# Mutational analysis of a minibinder against a DUF4224 domain-containing protein

The target was a DUF4224 domain-containing protein, and the sequence used may represent one domain of it.

Target sequence: MSLTLTREEIEELTGYQWPSKQLSILRQQGFFRARIGRAGNVLLERTHYTAVCAGGAIKTDRPQVRIPKLRQVA

Starting minibinder (92 residues): MNFEKYEEAFERLGNSVENAENMSPEELEKVIEENRKVIADFQREFLELLKKGDLSLEEIEDLSDMDRDFMSRFSGLMEVYMEKKAEEALNQ

Here is the predicted structure of the unmutated complex.
């Protein structure tokens, strides 16, 4: 299994074959390590993909800000 | 513009970049010339559309992204070719 997702996997994940569109979508979805490689393809580490897909919340380090209730007023 | 033509061409260029290390310099030369022509055709059509002034901002952005992506893959192909030619010169 490769260290990065294959071109086919990136196309399936984003719905585009064009790296500029792929990168934009991936970053919007939280894959902030995604980048364009020297060969003009998107690079996305499989471990990063797995961590983000698992919700990241399992091991997310966050500041201990204790005012979340202000955002829940709808 | 025939987007299906350029979608197919872009996919073929991507396959070529992934396989470039396994190609001879002569095979790479053919692929490079083919893609140079396709990219030139794309860029000529894009310029003609810009001159007409009928493109929306979104369309301009999409075609600009396509141009950049074509050039990035093409540059990757050229790098492999140039490296192989340098190896040949060293083995003279």
């Amino acid at each position: 299994m490769s260290l990065t997702l294959t071109r086919e996997e990136i196309e399936e994940l984003t719905g585009y074959q064009w790296p500029s569109k792929q990168l934009s979508i991936l970053r919007q979805q939280g894959f902030f390590r995604a980048r364009i490689g020297r060969a003009g393809n998107v690079l996305l580490e499989r471990t990063h993909y797995t961590a983000v897909c698992a919700g990241g919340a399992i091991k997310t380090d966050r500041p201990q800000v204790r005012i979340p209730k202000l955002r829940q007023v709808a | 513009m025939n987007f299906e033509k350029y979608e197919e061409a872009f996919e073929r260029l991507g396959n070529s970049v992934e396989n470039a290390e396994n190609m001879s310099p002569e095979e790479l030369e053919k692929v490079i010339e083919e893609n140079r022509k396709v990219i030139a055709d794309f860029q000529r059509e894009f310029l003609e559309l810009l001159k007409k002034g009928d493109l929306s901002l979104e369309e301009i952005e999409d075609l600009s992204d396509m141009d950049r992506d074509f050039m990035s893959r093409f540059s990757g192909l050229m790098e492999v070719y140039m490296e192989k030619k340098a190896e040949e010169a060293l083995n003279q």

The site on the target included R7, a loop-to-helix segment from Q17 to K21, and residues R38 to N41. The binder faced it with helices 1 and 3. All structures and outcomes reported here came from a structural model and are plausible predictions that have not been verified by experiment. Each variant was made from, and compared with, the current lead, meaning the best design up to that point.

## Helix 1 and the surroundings of target R7

Variant 1, G14A, was predicted to bind far more tightly than the starting design. Glycine at this helix 1 position had only grazed target R7, whereas the alanine methyl group rested against it. Binder D65 also gained a salt bridge to target K21, and binder R73 gained a hydrogen bond to the backbone of target A39 and contact with N41. Alanine probably filled a small gap and steadied the helix. This variant became the current lead.

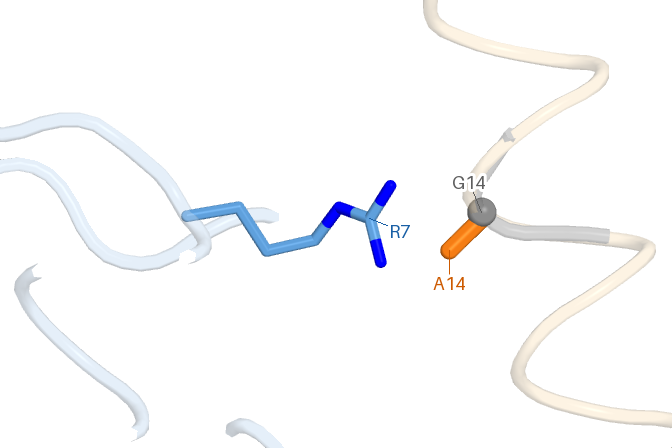
G14A beside target R7, with the old binder laid onto the new pose, the old side chain in gray, the new one in orange and the target residue in blue. Throughout, dashed lines are the polar contacts of just the one model drawn; the text goes by what most predictions agree on, which may be fewer bonds.

Variant 2, N22S/R73Y, scored below the current lead and was set aside. Binder position 22 made no lasting contact with either side chain. On helix 3, the tyrosine lay against target P19, G40 and N41 but lacked the arginine's hydrogen bond to the A39 backbone. The pose shifted, and binder D65 lost its salt bridge. These losses may have outweighed any benefit of removing a positive charge near target R7.

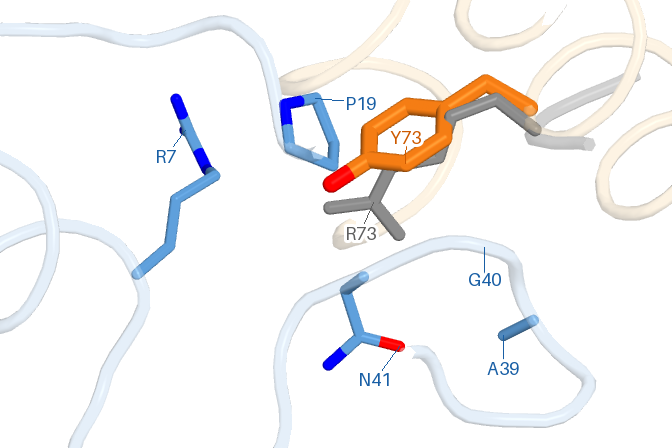
R73Y with target R7, P19, A39, G40 and N41.

Predicted affinity was far lower for variant 3, F3L/E18Y, which could not be placed reliably on the target. Both mutations lay in helix 1, where F3 had no stable target contact but E18 lay against target R7 and formed a salt bridge with it. Loss of that charge pair was the likelier cause, although F3L could have disturbed the binder's own fold.

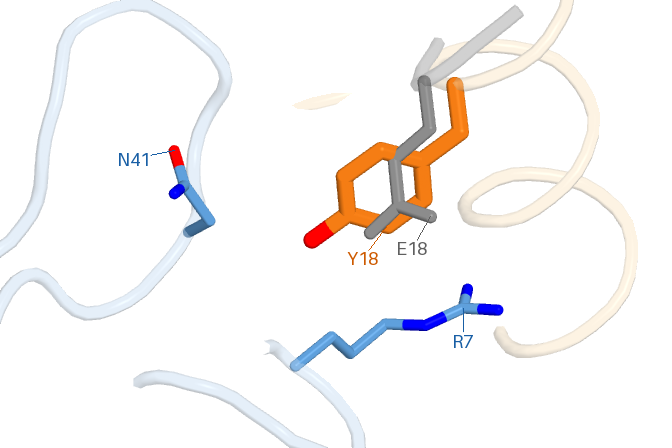
E18Y with target R7 and N41.

## The Q17–K21 segment and the helix 3 face

Variant 4 carried F10I alone and was predicted to bind far more weakly. The phenylalanine on helix 1 had covered target Q17, W18 and P19, and with isoleucine no dependable binding mode emerged. A broad aromatic ring suits tryptophan and proline surfaces, and the shorter, branched side chain presumably could not match it despite being hydrophobic.

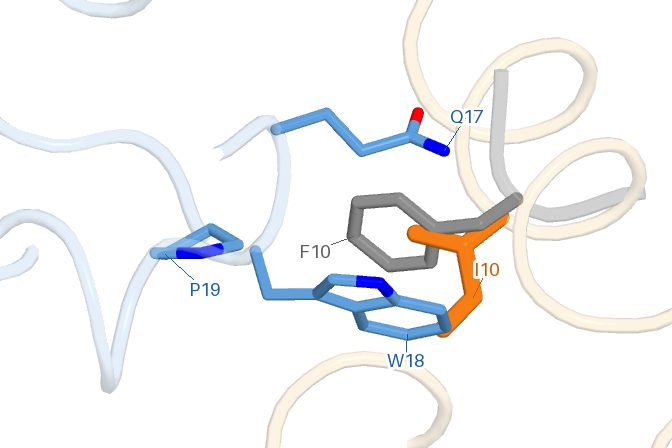
F10I laid onto the earlier design's pose, with target Q17, W18 and P19.

Variant 5, D62E/R73P, scored far below the current lead, and its placement was uncertain. Binder D62 had paired with target K21, while R73 had reached target A39, G40 and N41. Glutamate preserved the negative charge, but proline removed the long arginine side chain and probably distorted helix 3. The two effects were not separated.

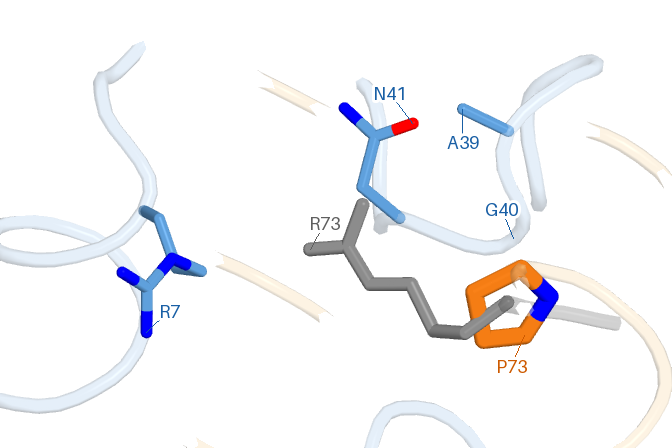
R73P with target R7, A39, G40 and N41.

With D65H/D69I, variant 6 had far lower predicted affinity and no well-defined pose. On helix 3, D65 had contacted target S20 and paired with K21. Binder D69 had sat against target W18, P19 and S20, hydrogen-bonding to both the backbone and side chain of S20. Aspartate is well suited to exposed amide groups near the start of a helix. An isoleucine side chain cannot accept such bonds, which may explain part of the decline.

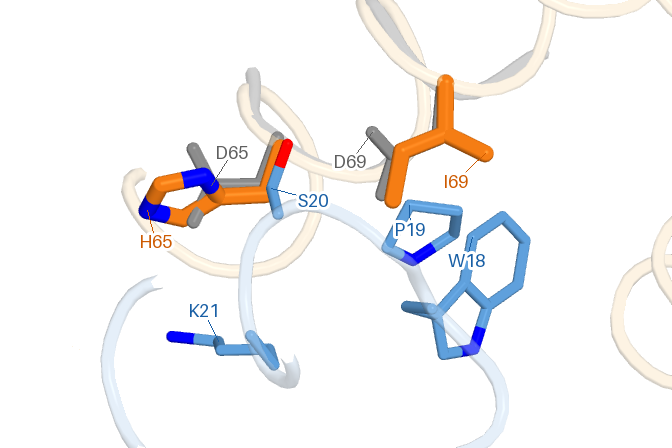
D65H/D69I laid onto the earlier design's pose, with target W18, P19, S20 and K21.

Variant 7, R68K/S72G, was predicted to bind more tightly. Both helix 3 positions stayed at the margin of the interface, with 68 skimming target S20 and 72 skimming target R38, A39 and G40. Binder D65 lost its salt bridge to target K21, so the contacts did not explain the gain. Both mutations were carried forward with G14A in the current lead.

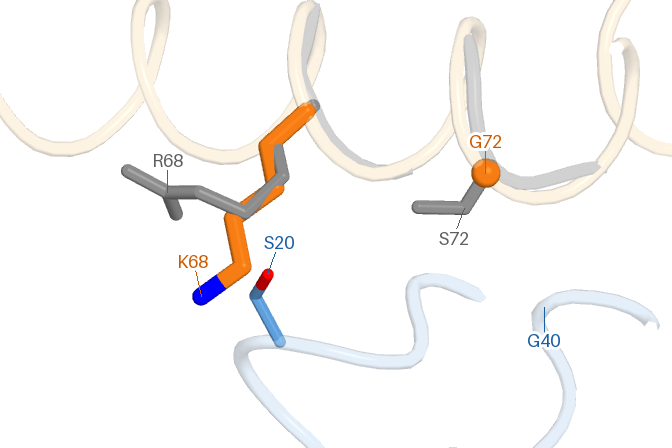
R68K/S72G with target S20 and G40.

## Contacts with target R7, Q17–P19 and A39–N41

Variant 8, A14G/N15D, scored far below the current lead. On helix 1, D15 replaced the asparagine's hydrogen bond to target R7 with a salt bridge, and binder E11 gained a backbone hydrogen bond to the same arginine. However, G14 gave up the close fit against R7, and binder R73 lost its contacts with target A39, G40 and N41. This roughly mirrored variant 1, suggesting that an added charge pair could not replace the alanine, although N15D may also have been unfavorable.

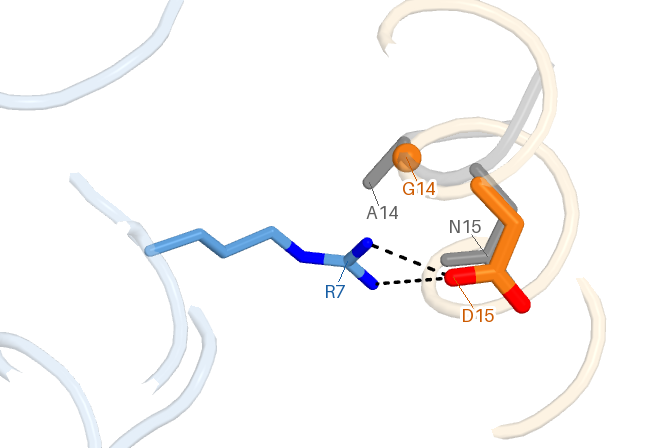
A14G/N15D beside target R7.

For variant 9, Y6V/N15Y, much weaker binding was predicted. V6 on helix 1 made fuller contact with target W18 than the tyrosine had, but Y15 lost the hydrogen bond to target R7 and hardly reached it. Binder E18 no longer lay against R7, and binder R73 lost its contacts with target A39 and N41. A bulky ring at position 15 may have unsettled this region, though its effect was not isolated.

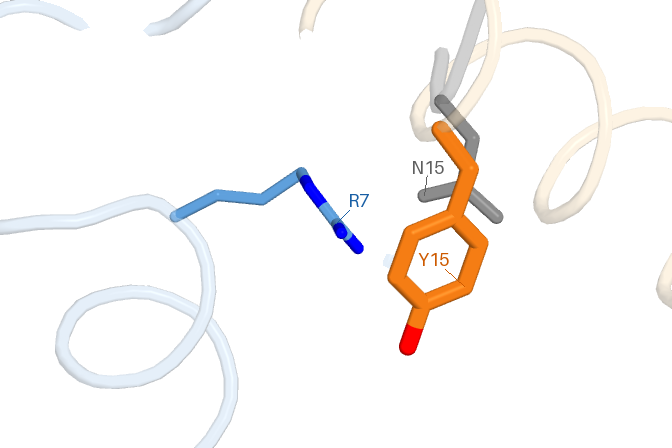
N15Y beside target R7.

The pair E11L/R73M gave variant 10 a far lower predicted affinity, and no reliable complex was obtained. In the current lead, binder E11 on helix 1 only brushed target R7 and Q17, while R73 hydrogen-bonded to the target A39 backbone. Both mutations put nonpolar side chains beside polar target groups, which was probably a poor match.

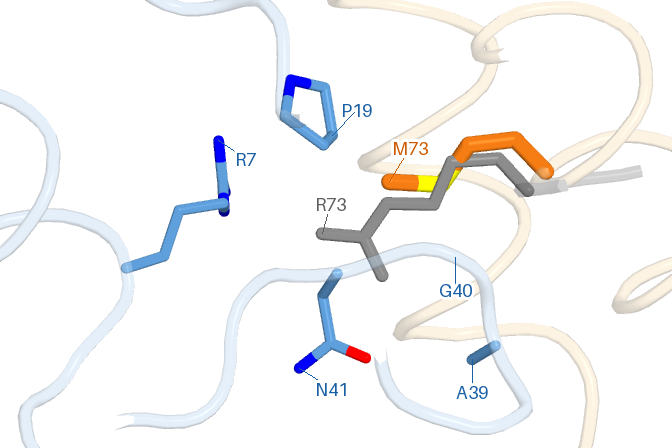
R73M with target R7, P19, A39, G40 and N41.

Variant 11, E7N/F10M, was predicted to bind more weakly. On helix 1, E7 had hydrogen-bonded to target Q17 and W18 and rested on the tryptophan, whereas the shorter N7 kept only the bond to W18. M10 likewise retained W18 but lost Q17 and P19. Binder E11 gained a salt bridge to target R7 but approached the target's own E11, and binder R73 moved away from target R7 and lost its bond to A39. Reduced coverage of Q17–P19 plausibly contributed to the result.

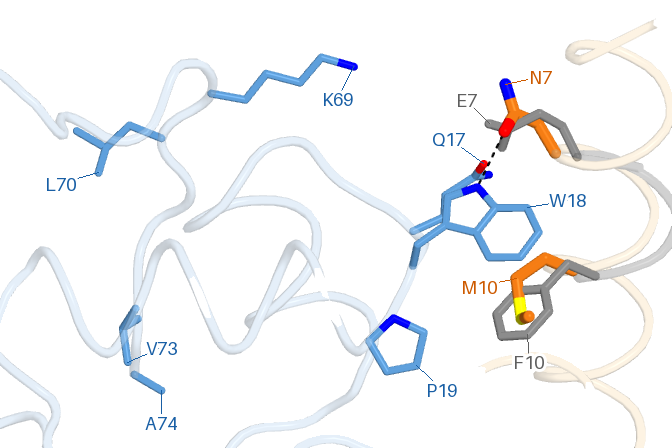
E7N/F10M with target residues including Q17, W18 and P19.

Variant 12, F3Y/R73M, scored below the current lead. Binder position 3 still had no persistent target contact. M73 stayed against target G40 and N41 and removed the like-charge pairing with R7, but could not hydrogen-bond to A39. As in variant 2, this pointed to a role for that bond. The steeper fall in variant 10, which shared R73M, suggested that E11L had carried a cost of its own.

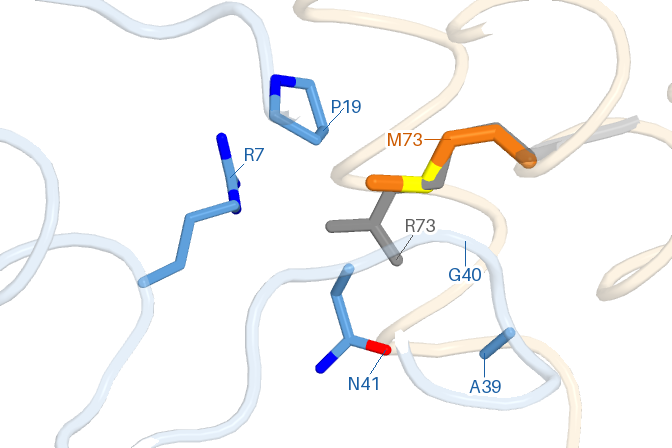
R73M shown among target R7, P19, A39, G40 and N41.

Predicted affinity dropped steeply with F10N in variant 13. The small polar amide replaced the ring that had spanned target Q17, W18 and P19, and the binder had no convincing placement. Together with the isoleucine and methionine variants, this suggested that position 10 needed a large, flat, nonpolar surface.

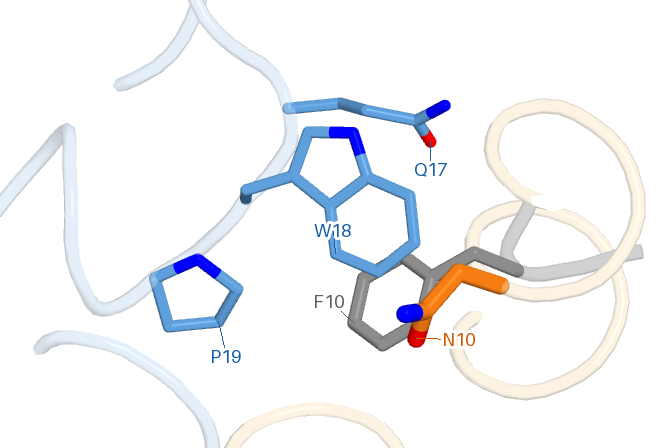
F10N laid onto the earlier design's pose, with target Q17, W18 and P19.

## The rim of the interface and the outer surface

Variant 14, K68S, was predicted to bind more weakly than the current lead, which was still variant 7. Lysine had made only glancing contact with target S20, and serine made none that persisted. So small a change explained little, although serine's lower tendency to form helices might have played a part.

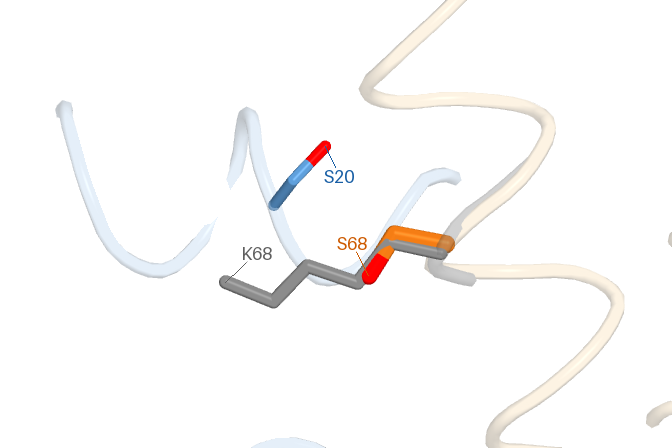
K68S near target S20.

Variant 15, E61Q/E87A, scored above the current lead and replaced it. Neither helix 3 position engaged the target consistently before or after mutation, though binder E11 regained a backbone hydrogen bond to target Q17 that was present in the starting design. Removing negative charge from an acidic binder may have eased internal repulsion, but the effect appeared indirect and could not be assigned to either mutation.

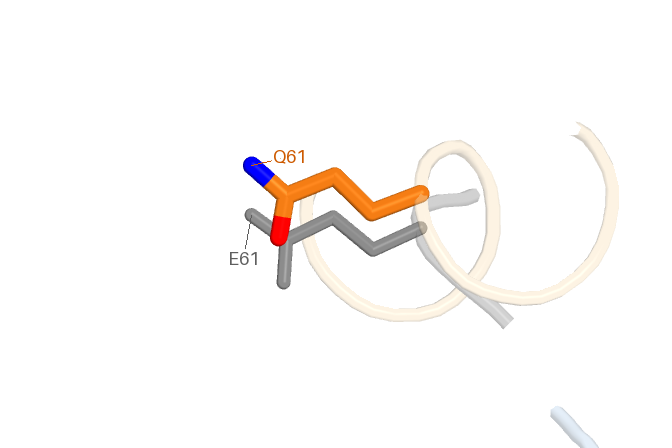
E61Q, with no target residue close enough to be drawn.

Variant 16, E11M/E59V, had far lower predicted affinity and was not retained. Binder M11 lay against target Q17 without the former backbone hydrogen bond, and binder E7 and F10 lost their contacts with Q17 as well. Position 59 on helix 3 remained without a stable target partner. The losses clustered around position 11 and, as in variant 10, suggested that a nonpolar residue fitted poorly there, although E59V may have contributed.

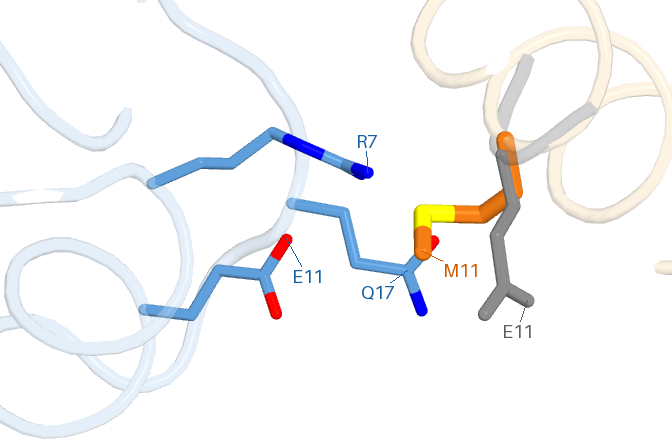
Binder mutation E11M with target R7, E11 and Q17.

## The interface as a whole

The best design was variant 15, which carried G14A/E61Q/R68K/S72G/E87A. It was predicted to bind far more tightly than the starting design, and its interface was modelled with confidence.

Final sequence: MNFEKYEEAFERLANSVENAENMSPEELEKVIEENRKVIADFQREFLELLKKGDLSLEEIQDLSDMDKDFMGRFSGLMEVYMEKKAAEALNQ

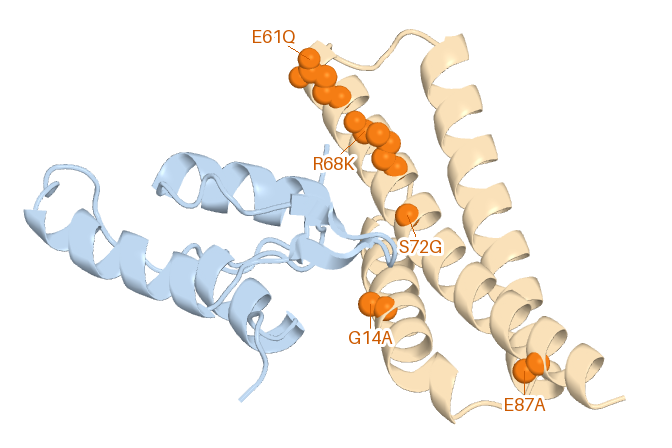
The final complex, with the target in pale blue, the binder in pale orange and side chains that differ from the start as orange spheres.

The predictions favored a binder that covered target Q17–P19 with an aromatic F10, flanked by glutamates at 7 and 11, and that hydrogen-bonded to target S20 through D69. Target R7 was best served by alanine at binder position 14, the only gain traced to a single mutation, together with a hydrogen-bonding N15 and an acidic E18. Arginine appeared preferable at binder position 73, where it reached the target A39 backbone despite the nearby positive charge. Binder M66 and F70 against target W18, and the salt bridges from D62 to target K21 and from E79 to target R38, completed the interface but were not tested individually.

The predictions disfavored replacing the ring at position 10 and leaving glycine at 14. On the less direct evidence of paired mutations, they also disfavored nonpolar residues at 11, 69 or 73, tyrosine at 15, 18 or 73, and proline within helix 3. Changes at the rim and outer surface could raise predicted affinity, although position 68 fared better with lysine than with serine.